The target is an HD domain-containing protein from Dysgonomonas.

Target sequence: MIWQLTKDKSWASIERQFSWVAEMKYVEQHKIHHAEGNVAIHTQMVLEEILKLSSFQNLDEQDKEILWAAALMHDIEKRSSSVI

Starting nanobody, numbered sequentially along the chain: QVQLVESGGGLVQAGGSLRLSCAASGSLFYPLLSGWYRQAPGKERELVAAIFSRGSTLYADSVKGRFTISRDNAKNTVYLQMNSLKPEDTAVYYCNFLDRYDSGGGLSLGTYWGKGTPVTVSS

Folding the sequences together gives this model.
């Protein structure tokens, strides 16, 4: 029994599941020099980089879920309830 | 209300060392994950190192073997020992805690960020 924020982690699915994910594309990244785009683009880039880390592959499944949720949430203001 | 206070940043010569600290004030309930991100000018914020409540650690490949994350649970403090520093490590370093707490009606997540501590590594 492990906690997870959601089972289906595809971007299209999490946009449908979480309104705060869907709204990320309307938030500009004013603090990122020369970066063009929005919070959704930057969040997806962070998620992709984390999944490629060799250290990530060695985490157990619970810690993988925790890190994924932390990275998804890293640029938002609001807390969310668990979706378990 | 939780505030994160970072310290230990500054200017250091290449090859040198720094130790960053991040102390959480206020009440954390169950910190699932804590760690460090960094952001250099013109780049995306990237994960540097993390330590999980269950003791696992994770490092970006670029810092593996040079940086060590550690934690003092009694003080709600996380540390980043940075050895063999390179000019490419120049960035603002931010600490982050992911806390899981019981809000009375269910479990909730809270994410907290420090304001950042600048690190400059000169050649």
């Amino acid at each position: 029994m492990i906690w997870q924020l959601t089972k289906d982690k595809s971007w299209a699915s999490i946009e449908r599941q979480f309104s705060w994910v869907a709204e990320m594309k309307y938030v500009e990244q004013h603090k990122i020099h020369h970066a063009e785009g929005n919070v959704a683009i930057h969040t997806q880039m962070v998620l992709e980089e984390i999944l490629k880390l060799s250290s990530f592959q060695n985490l157990d499944e619970q810690d993988k879920e925790i890190l994924w949720a932390a990275a998804l949430m890293h640029d938002i203001e609001k807390r969310s309830s668990s979706v378990i | 209300q939780v505030q994160l206070v970072e310290s230990g940043g500054g200017l250091v010569q290449a090859g040198g060392s720094l130790r960053l600290s991040c102390a959480a004030s206020g009440s954390l309930f169950y910190p699932l994950l804590s760690g460090w991100y960094r952001q250099a000018p013109g780049k995306e914020r990237e994960l540097v190192a993390a330590i999980f409540s269950r003791g696992s650690t994770l490092y970006a490949d670029s810092v593996k073997g040079r940086f060590t994350i550690s934690r003092d649970n009694a003080k709600n403090t996380v540390y980043l020992q940075m050895n063999s520093l390179k000019p490419e490590d120049t960035a603002v370093y931010y600490c982050n805690f992911l806390d899981r707490y019981d809000s009375g009606g269910g479990l909730s997540l809270g994410t907290y960020w420090g304001k950042g501590t600048p690190v400059t590594v000169s050649s």

All structures and binding outcomes here are computed predictions, and none has been measured.

Problem: How does the starting nanobody respond to F52S+D102S+G110A+T111P?

Solution: Predicted affinity decreases, and the mutant cannot be placed reliably on the target. F52, in CDR2, had rested against target L59, D63, I66 and L67, a largely hydrophobic patch that serine is probably too small and polar to cover. In CDR3, D102 and G110 had no lasting contacts and T111 only grazed target M73. With four replacements at once, the cause remains uncertain.

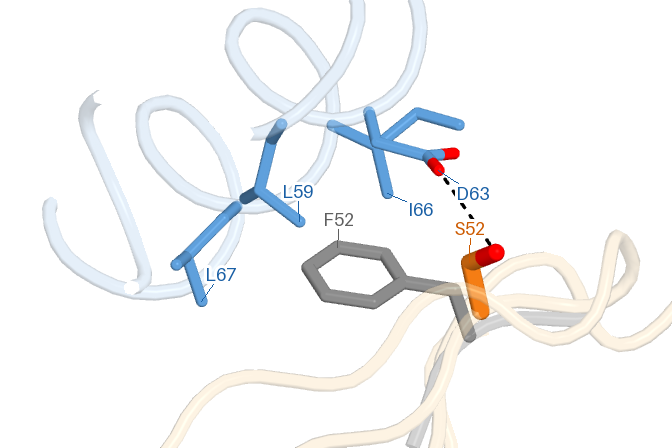
F52S beside target L59, D63, I66 and L67, with the old side chain gray, the new one orange and target residues blue. These views use one predicted model apiece and draw its polar contacts as dashes; a bond that most other predictions lack is treated as absent in the text.

Problem: What does L33D+T111V do to the starting design?

Solution: It is expected to reduce affinity, and no dependable binding mode emerges. L33, in CDR1, had leaned on target I66 and L67. Burying aspartate against these helical, nonpolar residues would strip water from a charge without supplying a partner. That seems a likelier cause than the modest T111V replacement.

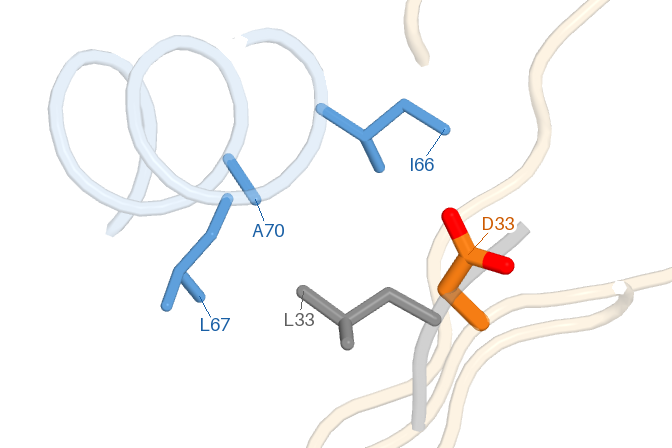
L33D with target I66, L67 and A70.

Problem: Still on the starting design, what follows from L107W+G110A in CDR3?

Solution: Predicted affinity increases. L107 had no stable contact, whereas W107 lies against both target W3 and I66. The broad indole ring plausibly spans nonpolar surface that leucine could not reach. Position 110 has no lasting contact before or after, although alanine could influence the loop's shape. This mutant becomes the running best.

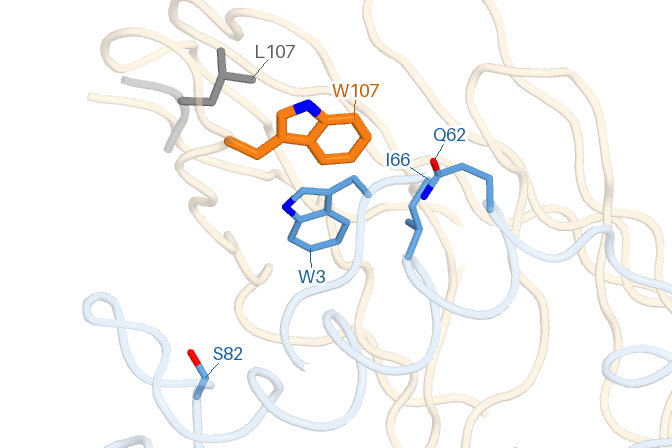
L107W among target W3, Q62, I66 and S82.

Problem: How does G105P+T111L, also in CDR3, compare with the running best?

Solution: It outperforms it in silico. T111 had sat against target E77. L111 instead meets target M73, a good hydrophobic match, and its backbone hydrogen-bonds to that of S82 in the target's strand. Binder L109 also gains target I84, suggesting that the loop settles along this strand. P105 only brushes target W3, where glycine had no steady contact, but may stiffen the loop. Although binder E46 now lies near the like-charged target E49, the net result is favorable and both replacements carry forward.

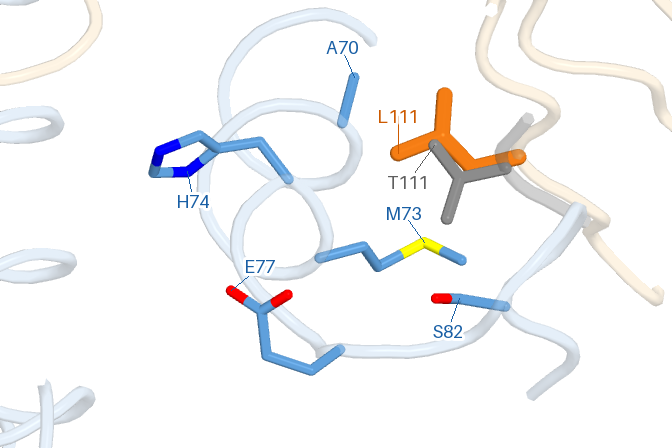
T111L with target A70, M73, H74, E77 and S82.

Problem: What is the effect of F52W+Y59Q+S108D+A110E, spread over CDR2 and CDR3?

Solution: Predicted affinity is essentially unchanged. W52 keeps the phenylalanine's contacts and adds a hydrogen bond to the backbone of target D63. Q59 retains the backbone hydrogen bond to target S55. However, the acidic D108 and E110 give up light contacts with the target strand, binder L109 loses target I84, and binder L58 loses target L67. Gains and losses may cancel, and the running best stays.

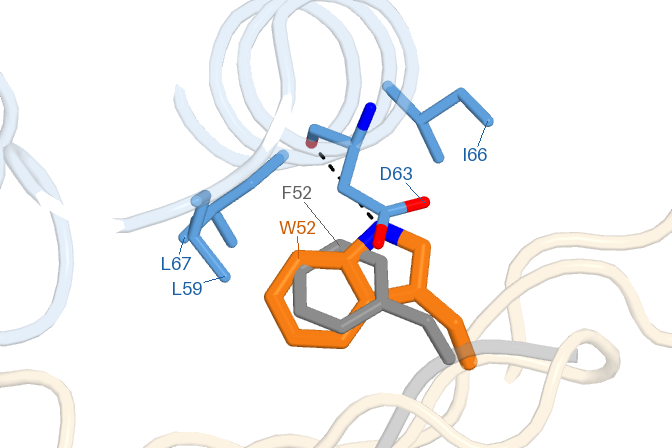
F52W with target L59, D63, I66 and L67.

Problem: What happens when F52W comes in different company, as F52W+T57I+Y59H+Y112T?

Solution: The result is a predicted gain. W52 again covers the hydrophobic patch and bonds to the target D63 backbone, which its ring NH can do and phenylalanine cannot. In CDR3, T112 hydrogen-bonds to target S81, which tyrosine had simply rested against. H59 keeps the backbone bond to target S55, while I57 gives up a faint touch on target L59. Elsewhere, binder D61 gains target L53, binder L58 loses target L67, and binder E46 no longer crowds target E49. The credit cannot be divided, and all four replacements enter the running best.

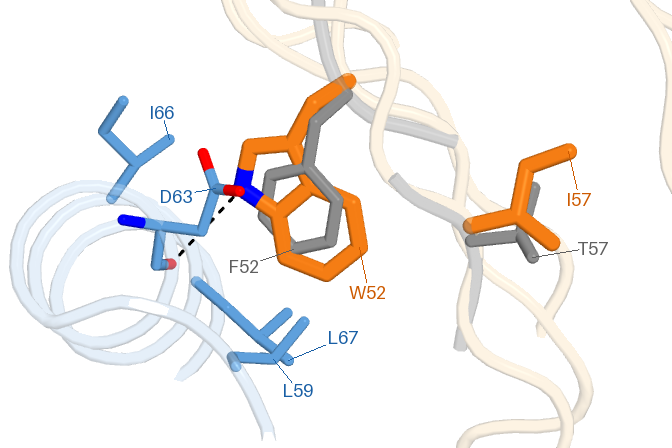
F52W and T57I near target L59, D63, I66 and L67.

Problem: Where does S56L+L58F+G106Y+L111I leave the design?

Solution: Predicted affinity falls sharply, with no trustworthy placement on the target. In CDR2, S56 had hydrogen-bonded to target D63, which a leucine side chain cannot do, and L58 had fitted against target S55 and F56. In CDR3, G106 had no steady partner, while L111 touched target M73 and H74. Isoleucine branches closer to the backbone and may fit there less well. Any of these could contribute, and none is kept.

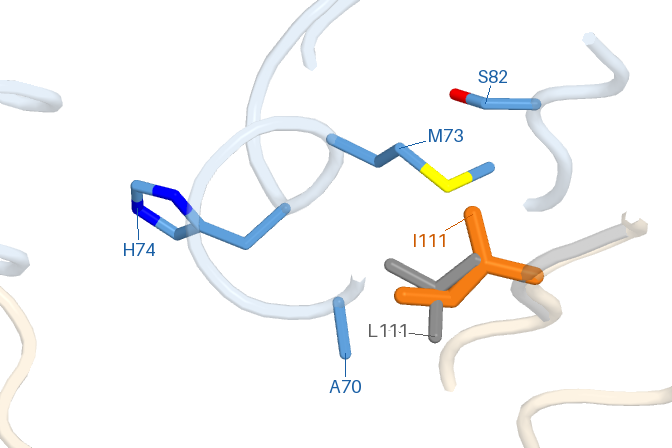
L111I, with the mutant laid onto the earlier design's pose, near target A70, M73, H74 and S82.

Problem: What about L33R+R54G, which adds an arginine to CDR1 and removes one from CDR2?

Solution: A large loss is predicted, and the complex has no reliable arrangement. R54 had formed salt bridges with target D60 and D63 and rested on Q62, none of which glycine can reproduce. R33 puts a charge where leucine met target I66 and L67. Mutants with either charge at 33 now do poorly, consistent with a need for a nonpolar side chain, though neither replacement is tested alone.

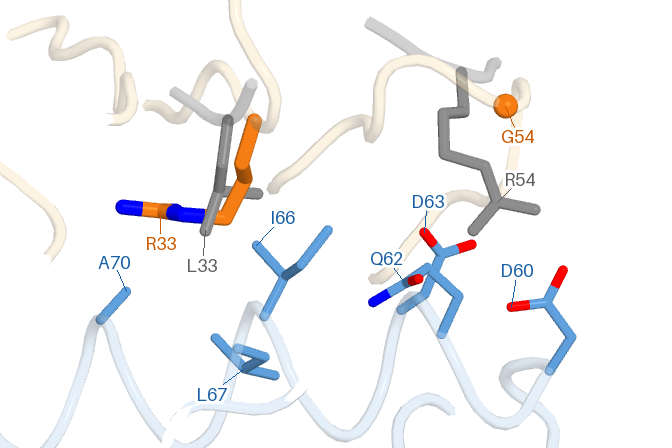
L33R and R54G with target D60, Q62, D63, I66, L67 and A70.

Problem: How does the running best take S56D+G106M?

Solution: The mutant badly underperforms in silico and cannot be positioned with confidence. Aspartate replaces the serine that bonded to target D63, so a hydrogen-bond donor probably gives way to repulsion between two acids. G106 had no lasting contact to lose, but methionine could restrict the CDR3 backbone.

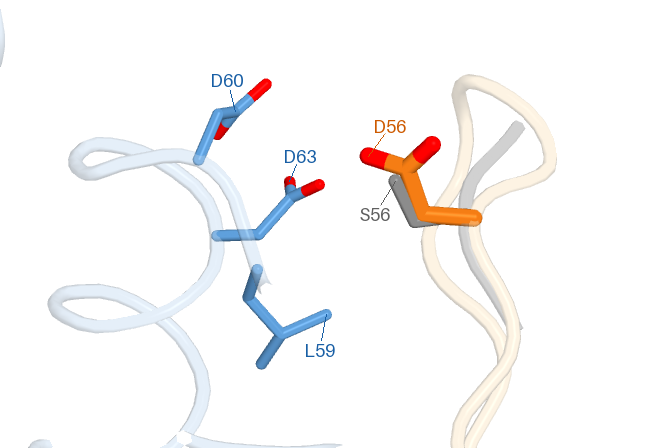
S56D, with the mutant laid onto the earlier design's pose, beside target L59, D60 and D63.

Problem: What comes of two longer CDR3 side chains, S108M+A110K?

Solution: Predicted affinity holds about level. M108 skims target V83 and I84, much as serine skimmed I84. K110 lies against target S81 and V83, where alanine made only glancing contacts with the strand and M73. Binder L58 picks up target L59, and binder D61 bonds to the backbone of target S54. These extra contacts bring no clear benefit, suggesting that 108 and 110 are peripheral. The running best is retained.

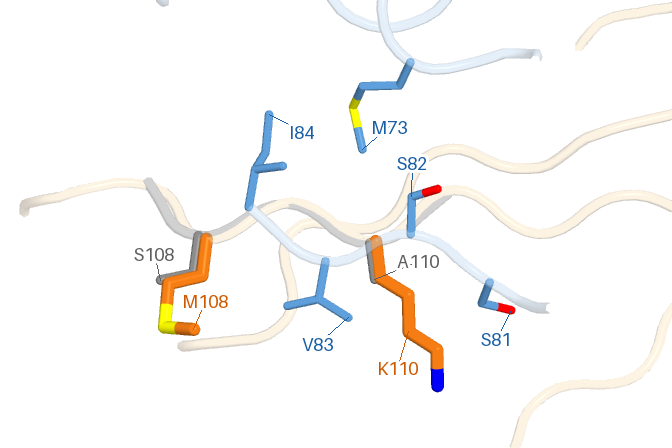
A110K and S108M along target M73, S81, S82, V83 and I84.

Problem: What if two CDR3 leucines become aromatic, in L109F+L111F?

Solution: This is expected to reduce affinity greatly. L109 had touched target W3, M73 and I84 and paired its backbone with I84, but F109 keeps only W3 and M73. F111 retains target H74, trades M73 for A70 and loses the backbone bond to S82. Binder L98 also loses target M73, and a few new contacts in and around CDR1 and CDR2 do not compensate. The rings may be too bulky to let the loop lie along the target strand.

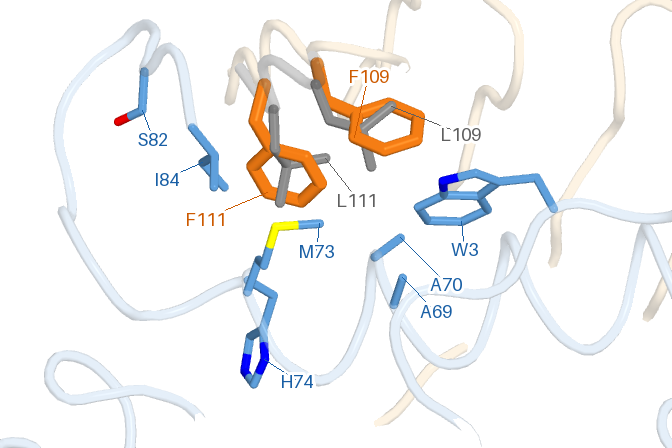
L111F and L109F with target W3, A69, A70, M73, H74, S82 and I84.

Problem: And with a small residue at 111, in L109F+L111A?

Solution: Again the predicted loss is large. F109 touches target W3 and M73 without I84, while A111 gives up target M73 and H74 and merely grazes E77. Both backbone bonds to the strand disappear, as do the contacts of binder L98 with target M73 and binder W107 with target I66. Making room at 111 does not rescue the F109 mutant, and alanine is probably too short to replace leucine.

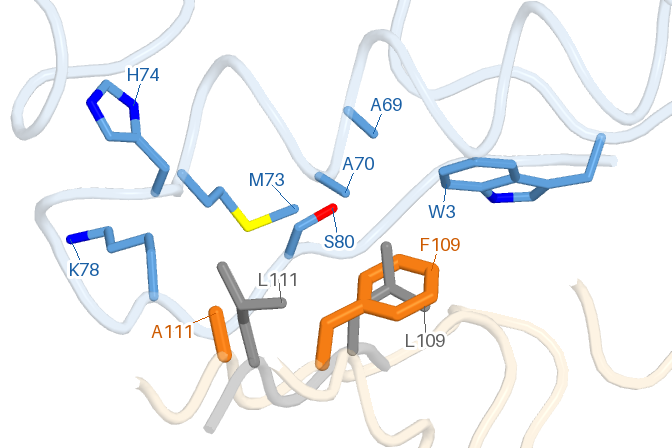
L109F and L111A with target W3, A69, A70, M73, H74, K78 and S80.

Problem: How do the chemically mild replacements R54Q+S56T+L111I+T112S fare?

Solution: Predicted affinity drops steeply, and no credible binding mode is found. Glutamine lacks the charge behind R54's salt bridges to target D60 and D63. T56 and S112 keep the hydroxyls that had bonded to target D63 and S81, but with different shapes, and I111 alters the fit against target M73 and H74. The lost charge is a reasonable suspect, although L111I also appeared in an earlier large loss.

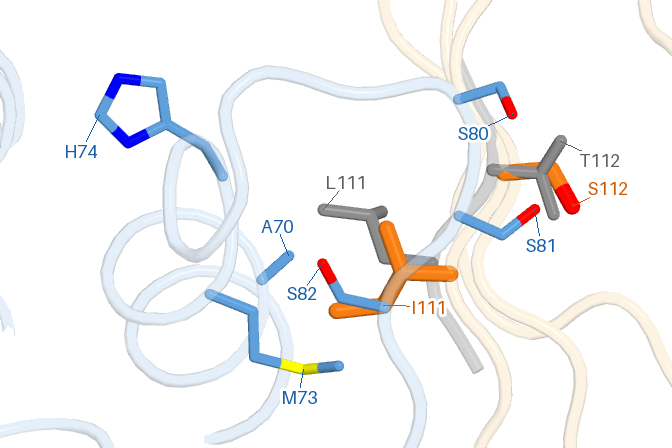
L111I and T112S, with the mutant laid onto the earlier design's pose, near target A70, M73, H74, S80, S81 and S82.

Problem: What does H59Y+G106N+L109I+L111K bring?

Solution: It brings a large predicted loss, and the nanobody shifts on the target. I109 keeps only target M73, while K111 just brushes target H74 and E77, and both backbone bonds to the strand are gone. N106, like glycine, has no steady partner. Y59 loses the backbone bond to target S55. Since tyrosine made that bond in the starting design, its loss probably follows from the shift, perhaps driven by replacing the two leucines.

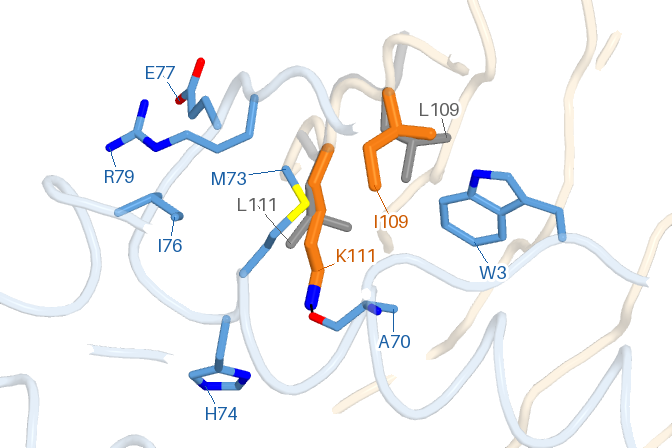
L109I and L111K with target W3, A70, M73, H74, I76, E77 and R79.

Problem: What happens when a neighboring serine and leucine trade places, in S108L+L109S?

Solution: The mutant underperforms in silico by a wide margin. S109 holds none of the leucine's contacts with target W3, M73 and I84. L108 reaches target W20, far along the chain from the I84 that serine had skimmed. Binder W107 leaves target I66 for L5 and A69, and binder L111 loses target H74. The loop appears to rearrange, so a leucine next door seems no substitute for one at 109.

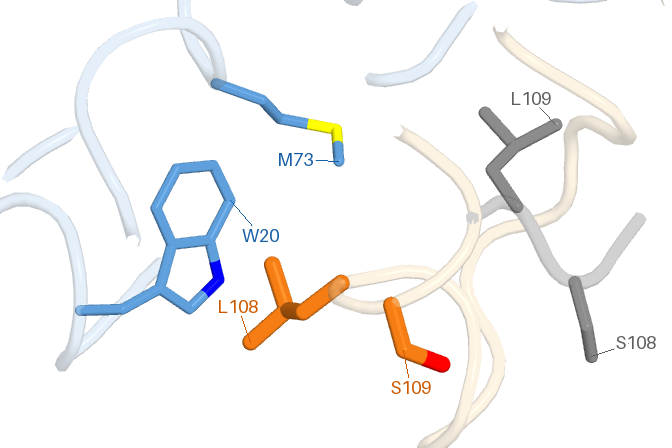
L109S and S108L, with the old binder laid onto the new pose, near target W20 and M73.

Problem: What is the outcome of R54K+S56H in CDR2?

Solution: Predicted affinity decreases greatly, and the placement becomes unreliable. Lysine preserves the charge but lacks arginine's broad guanidinium group, which may be needed to engage both target D60 and D63. Histidine may be too large for the spot where serine bonded to target D63. Either replacement could be responsible.

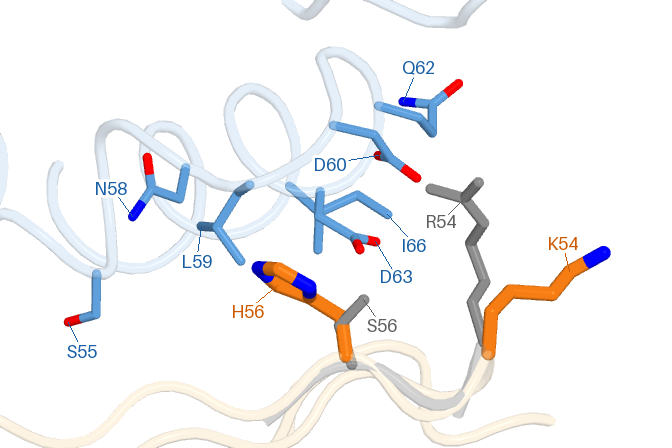
R54K and S56H, with the mutant laid onto the earlier design's pose, near target S55, N58, L59, D60, Q62, D63 and I66.

Problem: How does W52F+L58I+L98H+T112N compare with the running best?

Solution: It is expected to reduce affinity substantially. F52 covers the same patch but loses the bond to the target D63 backbone. I58 adds target L53 and L67 to the leucine's contacts. In CDR3, the more polar H98 keeps target A70 but loses M73, and N112 loses the bond to target S81. Binder L109 also leaves target I84, backbone bond included, and gains A69 and A70. Because earlier designs worked with F52 in silico, the loosened hold on the strand may matter more.

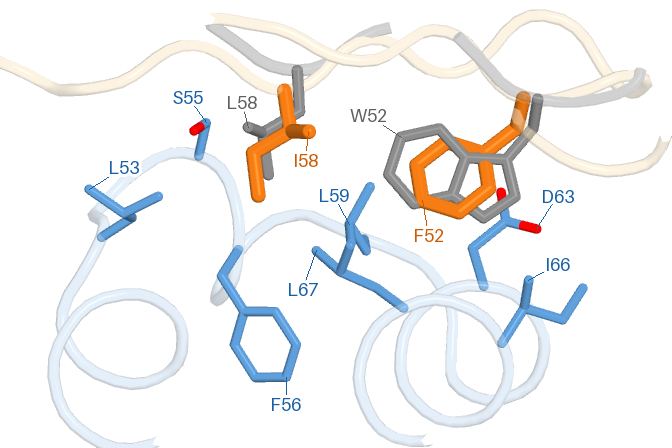
W52F and L58I with target L53, S55, F56, L59, D63, I66 and L67.

The overall best is therefore the starting nanobody with F52W+T57I+Y59H+G105P+L107W+G110A+T111L+Y112T. It far outperforms the start in silico, though its predicted interface is only moderately confident.

Final sequence: QVQLVESGGGLVQAGGSLRLSCAASGSLFYPLLSGWYRQAPGKERELVAAIWSRGSILHADSVKGRFTISRDNAKNTVYLQMNSLKPEDTAVYYCNFLDRYDSGPGWSLALTWGKGTPVTVSS

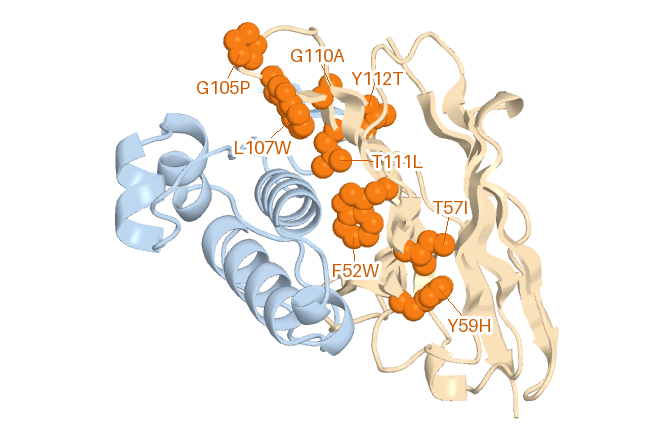
The whole final complex, with the target pale blue, the binder pale orange and side chains that differ from the start as orange spheres.

The predictions favor a binder that covers the target's hydrophobic helical surface and pairs with its terminal strand. Around target I66 and L67, they favor a nonpolar L33 and an aromatic residue at 52, where tryptophan adds a hydrogen bond, with W107 bridging to target W3. Target D60 and D63 are best met by R54 and the small hydroxyl of S56. Leucines at binder 98, 109 and 111 gather around target M73, with 109 and 111 bonding through their backbones to target I84 and S82, and T112 bonding to S81. Framework residues, including E44, L47, D61, K64 and W113, extend the interface and are never varied here.

Binder positions 108 and 110 appear tolerant, as does the side chain at 59. The predictions argue against charge at 33, against replacing R54 or S56, and against larger, smaller, polar or differently branched substitutes for L109 and L111. Since every mutant carries several replacements, these preferences are inferred from patterns across them.